# Fitting a helical minibinder to an iron-molybdenum cofactor biosynthesis domain

How does a small helical protein grip a surface where oily side chains lie among amides, hydroxyls and backbone groups? Covering hydrocarbon releases water, but covering a polar group costs hydrogen bonds unless the partner replaces them. Our 83-residue minibinder faces this problem on a dinitrogenase iron-molybdenum cofactor biosynthesis domain-containing protein from Ignavibacteriota.

The target sequence: MKIAICSLSECKYSIIANSISETKYILIYDFIENKVIEKITNNFLNSPSSEIFCAQLLISKGISAVVCQNFEDNAKKLFDAANIQVIEDIQNMMV

The starting binder: SEKDTLILLFILFVALYKLLSNYLSEEEMKKIKEEFDKFKEKVKKDPDNYKKYAKEGQKIFQKYKEKLMELVKEKKEEKKKKN

The two are predicted to dock like this:
Amino acid sequence: MKIAICSLSECKYSIIANSISETKYILIYDFIENKVIEKITNNFLNSPSSEIFCAQLLISKGISAVVCQNFEDNAKKLFDAANIQVIEDIQNMMV
Amino acid sequence: SEKDTLILLFILFVALYKLLSNYLSEEEMKKIKEEFDKFKEKVKKDPDNYKKYAKEGQKIFQKYKEKLMELVKEKKEEKKKKN
């Protein structure tokens, strides 16, 4: 079981991206390995295609859930269709 | 840093809580939330002791991660039987 974490930093987990389209990095955490197994750089940052590219890429990774502060509507629809649980509003839930 | 480790652990707690809610009753989820909330309060009262809390938090995470992995396996086996 793997989850994706949208991050602005490759190594600082305290910087969750404001939205999936604005994420600089995506960190794949594997519950079996108990560690981040992959660090993905968003090569479409600042592109209008960033949201859809990131969503489709994550669907191909076989993840069960994705974490970000916010998700755009199209990304949510894609994740819902793929049975990937969207976990948003993360800063409020950590308080 | 140890602070970053605790932040990752809290993100993982939120994810784990949400994933467990797909399999467990409201009563079971309430107990899990109470345990997570007690741990968060403990860390807030003494934030400079990150190493101690990282160890304690990892134990709590491992317990419920193992529970989730078992539940996911059981549900997959049930779906195969229905097909």
């Amino acid at each position: 079981m793997k989850i994706a974490i949208c991050s602005l930093s490759e190594c600082k987990y305290s910087i969750i991206a404001n939205s999936i389209s604005e994420t600089k990095y995506i960190l794949i955490y594997d519950f079996i390995e108990n560690k981040v197994i992959e660090k993905i750089t968003n090569n479409f940052l600042n592109s209008p295609s960033s949201e859809i590219f990131c969503a489709q890429l994550l669907i191909s990774k076989g993840i069960s859930a994705v974490v970000c502060q916010n998700f755009e509507d199209n990304a949510k629809k894609l994740f819902d269709a793929a049975n990937i649980q969207v976990i948003e509003d993360i800063q409020n839930m950590m308080v | 840093s140890e602070k970053d480790t605790l932040i990752l652990l809290f993100i993982l707690f939120v994810a784990l809580y949400k994933l467990l809610s797909n399999y467990l009753s409201e009563e079971e989820m309430k107990k899990i939330k109470e345990e997570f909330d007690k741990f968060k309060e403990k860390v807030k009262k003494d934030p400079d002791n990150y190493k101690k809390y990282a160890k304690e938090g990892q134990k709590i995470f491992q317990k419920y991660k193992e529970k989730l992995m078992e539940l996911v396996k059981e549900k997959k086996e049930e779906k195969k039987k229905k097909n």

Every structure and binding effect here is predicted by computation, and none is measured in a laboratory. Each mutant is built on the best design so far, the template. Mutations always belong to the binder.

## 1. V14L and K18A

On helix 1, binder V14 touches target I90 and M93, while binder K18 meets target I87 and hydrogen-bonds to the Q85 backbone. Does the V14L/K18A mutant improve on the template?

Prediction: No, binding is on a par.

L14 touches target I87 and M93; A18 keeps I87 but loses the hydrogen bond. Added packing elsewhere may offset that loss.

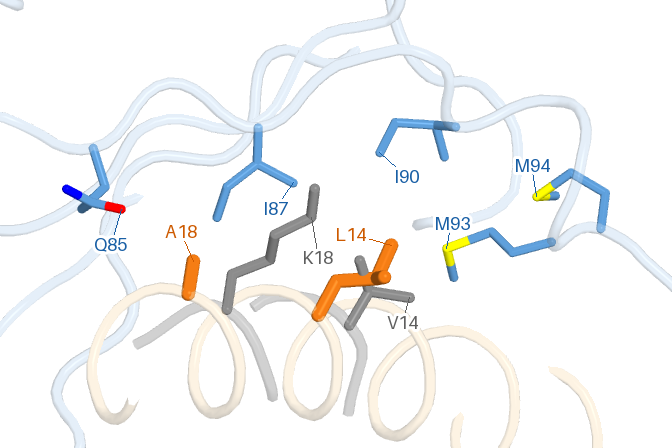
V14L and K18A near target Q85, I87, I90 and M93, with old side chains gray, new ones orange and target residues blue. Only one of the repeated predictions is pictured each time, with dashes for its possible hydrogen bonds; the discussion ignores those that don't recur across predictions.

## 2. N22S and K44R

Binder N22, on helix 1, hydrogen-bonds to target Q85; K44, on helix 2, grazes target V95. With only these mutations, would binding remain the same?

Prediction: Yes, about the same.

S22 merely brushes Q85, R44 grazes target M94, and binder K18 also loses its bond to Q85. Those hydrogen bonds seem dispensable, perhaps because water substitutes for them.

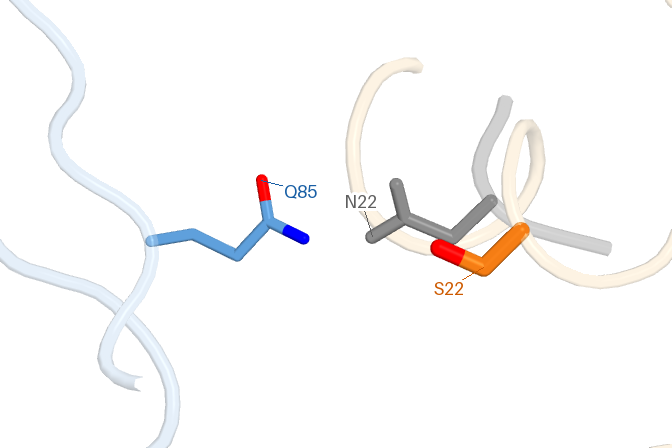
N22S beside target Q85.

## 3. L12V and K18R

Along helix 1, binder L12 rests on target Y29, and K18 on target I87. Would these mutations compromise the hold?

Prediction: Unlikely; it probably stays the same.

The smaller V12 touches target I3, Y29 and F31, and R18 keeps I87 without the backbone bond to target Q85. Evidently, more neighbors need not mean tighter predicted binding.

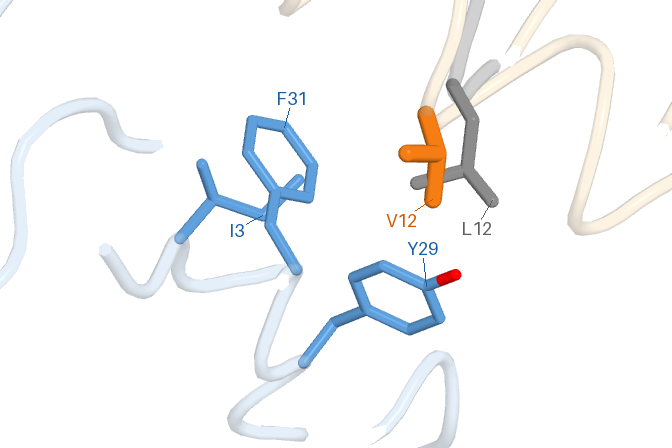
L12V with target I3, Y29 and F31.

## 4. L12W and Q62D

Binder L12 lies against target Y29, while Q62, on helix 3, skims target N34. What is the net effect of tryptophan and aspartate here?

Prediction: A net loss in binding.

No reliable bound arrangement emerges. The indole may be too bulky for a space that accepts leucine or valine, though the new negative charge could contribute.

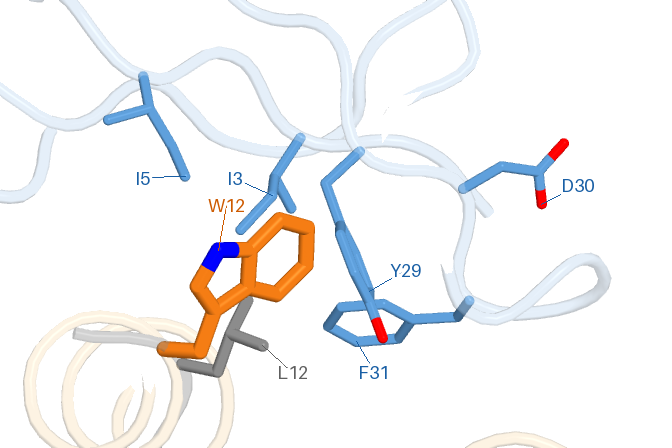
L12W, laid onto the earlier design's pose, among target I3, I5, Y29 and F31.

## 5. D4A and I7M

Early in helix 1, binder D4 brushes target K12, Y13 and S14, and I7 leans on S14. Can this mutant out-bind the template?

Prediction: No, it ties.

A4 settles on target Y13, M7 only grazes target M94, and binder I11 loses target V67. The gains and losses plausibly cancel.

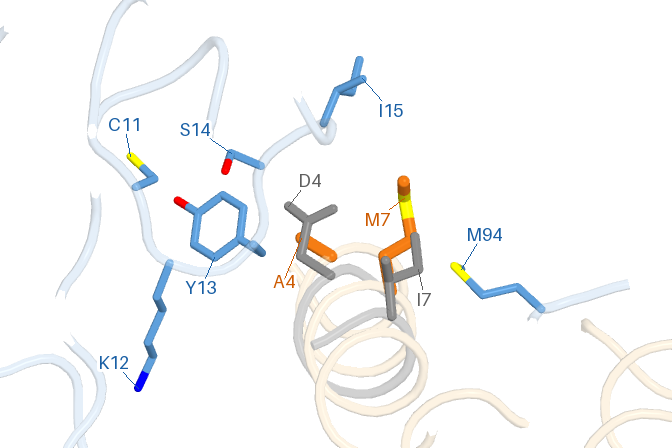
I7M and D4A near target K12, Y13, S14 and M94.

## 6. L12F and F61L

Binder L12 contacts target Y29, and F61, on helix 3, contacts target F31. Does exchanging their side chains improve binding?

Prediction: No, binding declines.

The binder cannot be placed with confidence. Its composition is unchanged, so location presumably matters: a ring may crowd position 12, be missed at 61, or both.

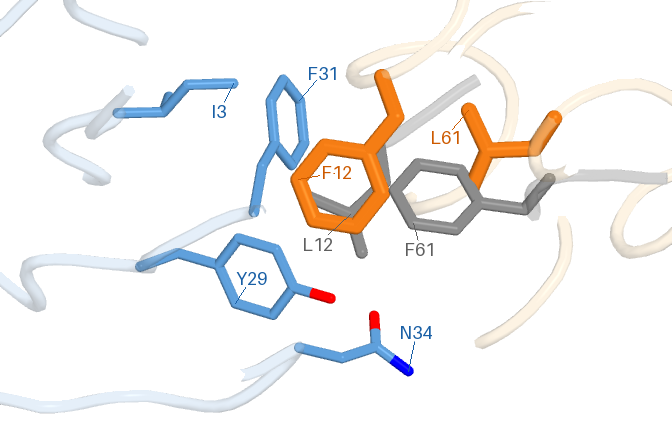
L12F and F61L with target I3, Y29, F31 and N34.

## 7. I11R and L12K

On helix 1, binder I11 nestles among target I5, I16, V67 and M94, while L12 meets target Y29. Would binding stay the same with arginine and lysine there?

Prediction: No, it would fall sharply.

There is no dependable pose to inspect. Burying positive charges among largely nonpolar neighbors probably strips away their water with little compensation.

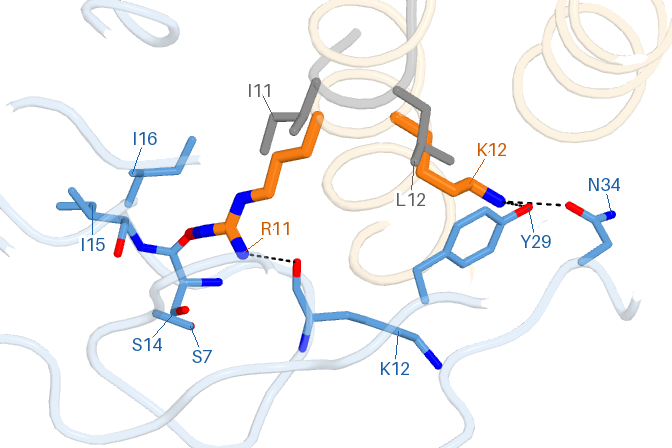
I11R and L12K near target S14, I15, I16 and Y29.

## 8. I7Q and K65R

Binder I7 touches target S14. On helix 3, K65 lies against target F31 and hydrogen-bonds to its backbone and to target N34. Would these mutations loosen the hold?

Prediction: Unlikely; it probably tightens, and this mutant becomes the template.

Q7 still touches S14. R65 keeps the backbone bond and rests on F31 and N34, while binder F61 gains target Y29. Arginine's flat, hydrogen-donating tip may suit this aromatic and polar patch, but neither mutation is tested alone.

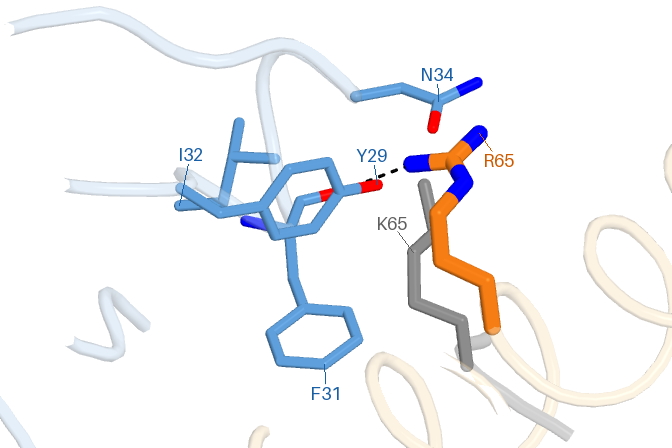
K65R with target Y29, F31, I32 and N34.

## 9. L19V and R65F

Binder L19, on helix 1, touches target M1 and F31; R65 meets target F31 and N34, bonding to the F31 backbone. What is the net effect of valine and phenylalanine here?

Prediction: A large net loss in binding.

The binder shifts, putting V19 on target I87 and F65 on target M1, S64 and A65. Binder I11 loses target I5, and L12 loses target Y29. A phenyl ring cannot replace the hydrogen bond and valine has less reach, so either could unseat the helices.

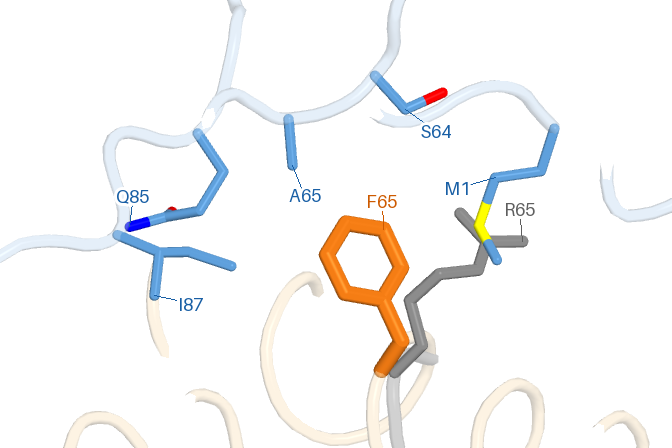
R65F, with the old binder laid onto the new pose, near target M1, S64 and A65.

## 10. E66I and M69L

On helix 3, binder E66 has no lasting target contact, while M69 now touches target M1 and F31. Can this pair out-bind the template?

Prediction: Yes, it can, and both mutations carry forward.

L69 sits against target F31 and I32, while I66 still has no steady partner. Branched, less flexible leucine may fit this oily patch better, although an indirect effect of I66 remains possible.

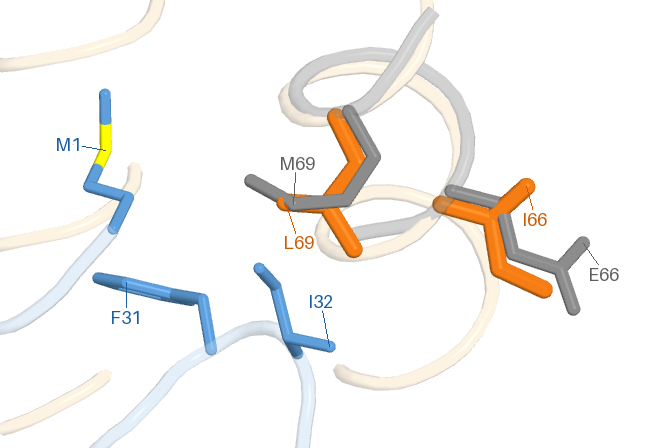
M69L and E66I with target M1, F31 and I32.

## 11. Q7M and F10M

In this template's helix 1, Q7 contacts target Y13 and F10 skims target M94. Do two methionines improve binding?

Prediction: No, binding is comparable.

M7 meets target S14, which binder I11 relinquishes, and M10 still only skims M94. Little new surface seems to be buried.

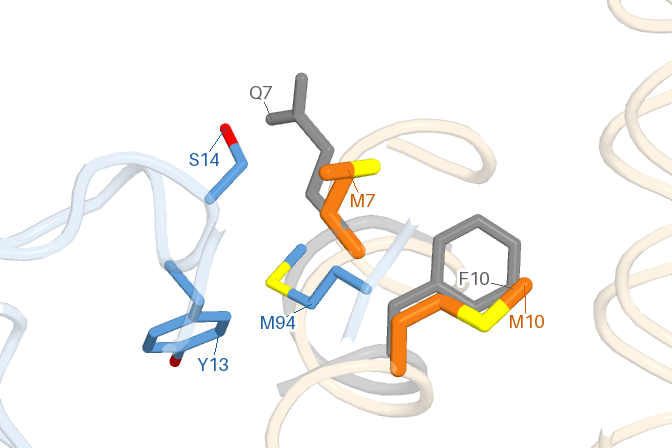
Q7M and F10M near target Y13, S14 and M94.

## 12. F10N and K18R

Binder F10 grazes target M94, and K18 rests on target I87. If these mutations were the only differences, would binding hold steady?

Prediction: Yes, it would stay about level.

N10 touches target M94 and V95, bonding to the V95 backbone; R18 keeps I87 and bonds to the backbone of target E88. These hydrogen bonds may only repay the cost of displacing water.

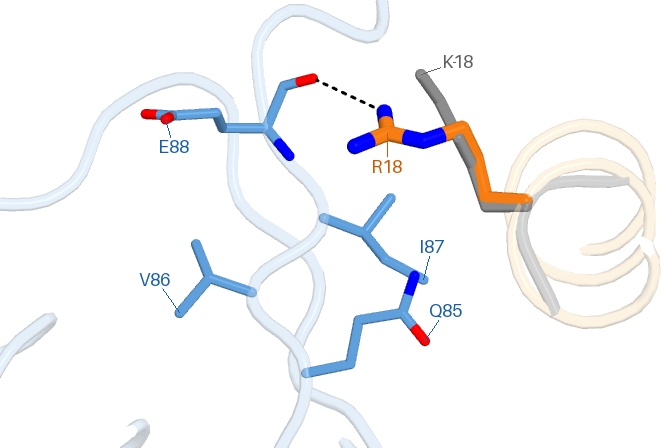
K18R beside target Q85, V86, I87 and E88.

## 13. E2Y and K40R

Binder E2, at the start of helix 1, has no steady partner on the target; K40, on helix 2, hydrogen-bonds to the backbone of target M93. Would these mutations compromise the grip?

Prediction: Unlikely; it probably strengthens, giving us a new template.

Y2 also finds no steady partner, and R40 loses the bond, merely brushing target M93 and M94. The contacts do not explain this gain.

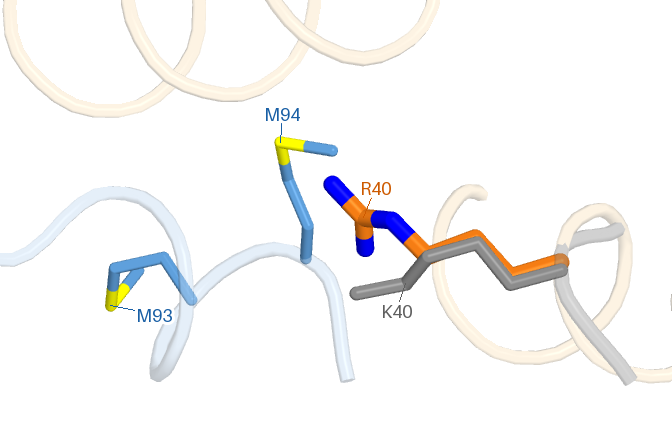
K40R near target M93 and M94.

## 14. F13M and E70K

Neither binder F13, on helix 1, nor E70, on helix 3, consistently touches the target. What is the net effect of removing the ring and reversing the charge?

Prediction: Essentially no net effect on binding.

Neither replacement engages the target, which may explain the tolerance, though binder L16 picks up target F31.

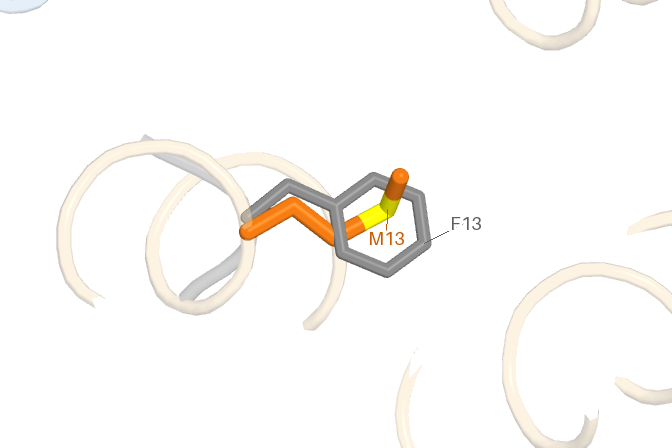
F13M, with no target residue close enough to draw.

## 15. L19E and L68M

Binder L19 leans on target F31, and L68, on helix 3, covers target M1 and F31. Can this mutant out-bind the template?

Prediction: No, it falls far short.

The binder moves: E19 meets M1, and M68 retains only F31. Binder I11, V14 and K18 lose target I5, I90 and I87, respectively. A carboxylate replacing leucine beside a nonpolar ring is the likelier cause, though M68 may share the blame.

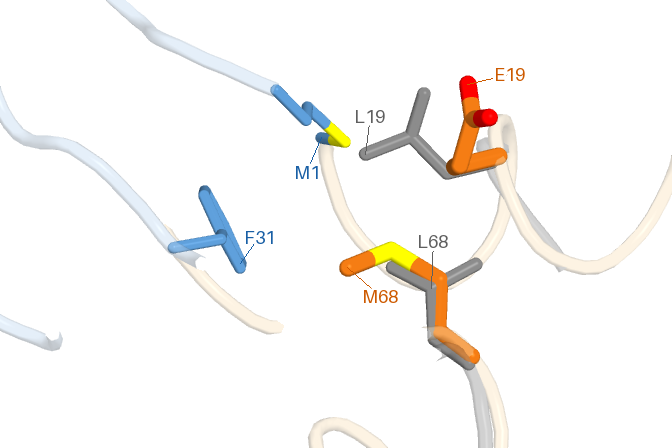
L19E and L68M, with the old binder laid onto the new pose, near target M1 and F31.

## 16. I32V and Y50H

The binder's own I32, on helix 2, and Y50, on helix 3, lack persistent target contacts. Does mutating them improve binding?

Prediction: No, binding is on a par.

V32 and H50 also stay off the interface, and the fold apparently accommodates them.

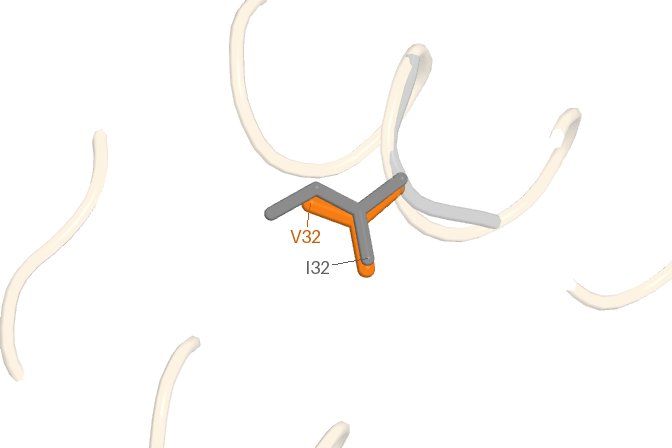
Binder mutation I32V, with no target residue near enough to show.

## 17. Q7K and L69M

Binder Q7 now only brushes target Y13, while L69 presses against target F31 and I32. Would binding remain the same with lysine and methionine there?

Prediction: No, it would decrease.

K7 touches target S14, and M69 trades target I32 for M1. This fits the preference for leucine suggested by mutant 10, but the added charge could also matter.

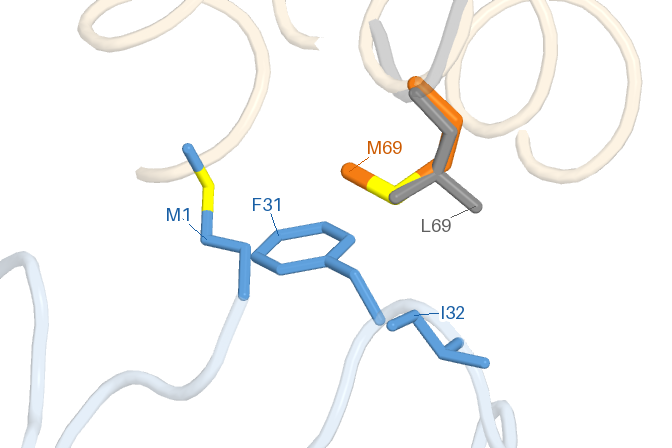
L69M with target M1, F31 and I32.

## What does this target want from a binder?

The best design is mutant 13, which carries E2Y, I7Q, K40R, K65R, E66I and M69L. It is predicted to bind far better than the starting binder, with a confidently modelled interface.

Its sequence: SYKDTLQLLFILFVALYKLLSNYLSEEEMKKIKEEFDKFREKVKKDPDNYKKYAKEGQKIFQKYRIKLLELVKEKKEEKKKKN

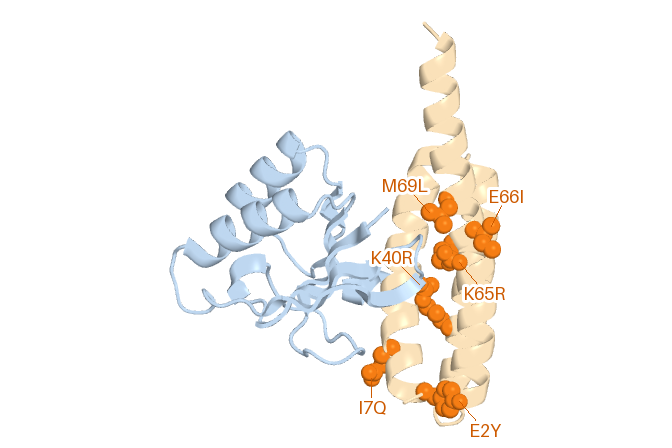
The whole final complex, with the target pale blue, the binder pale orange and side chains that differ from the start as orange spheres.

The predictions favor an aliphatic face on binder helix 1: I11 against target I5, I16 and M94, leucine or valine at 12 against target Y29, V14 against target I90 and M93, and L19 against target F31. On helix 3, they favor surrounding that same F31 with aromatic F61, leucines at 68 and 69, and R65, which in the final model hydrogen-bonds to the backbone of target F31 and I32.

Binder positions 10, 18 and 22 appear permissive, and extra hydrogen bonds at 10 and 18 bring no predicted reward. Binder Y2, Q7, R40 and I66 accompany predicted gains without a clear role at the interface.

Because the mutations come in pairs, individual blame remains an inference. Still, the predictions argue against charges at binder positions 11, 12 and 19, bulky rings at 12, smaller side chains at 19 or 61, and giving up the hydrogen-bond donor at 65.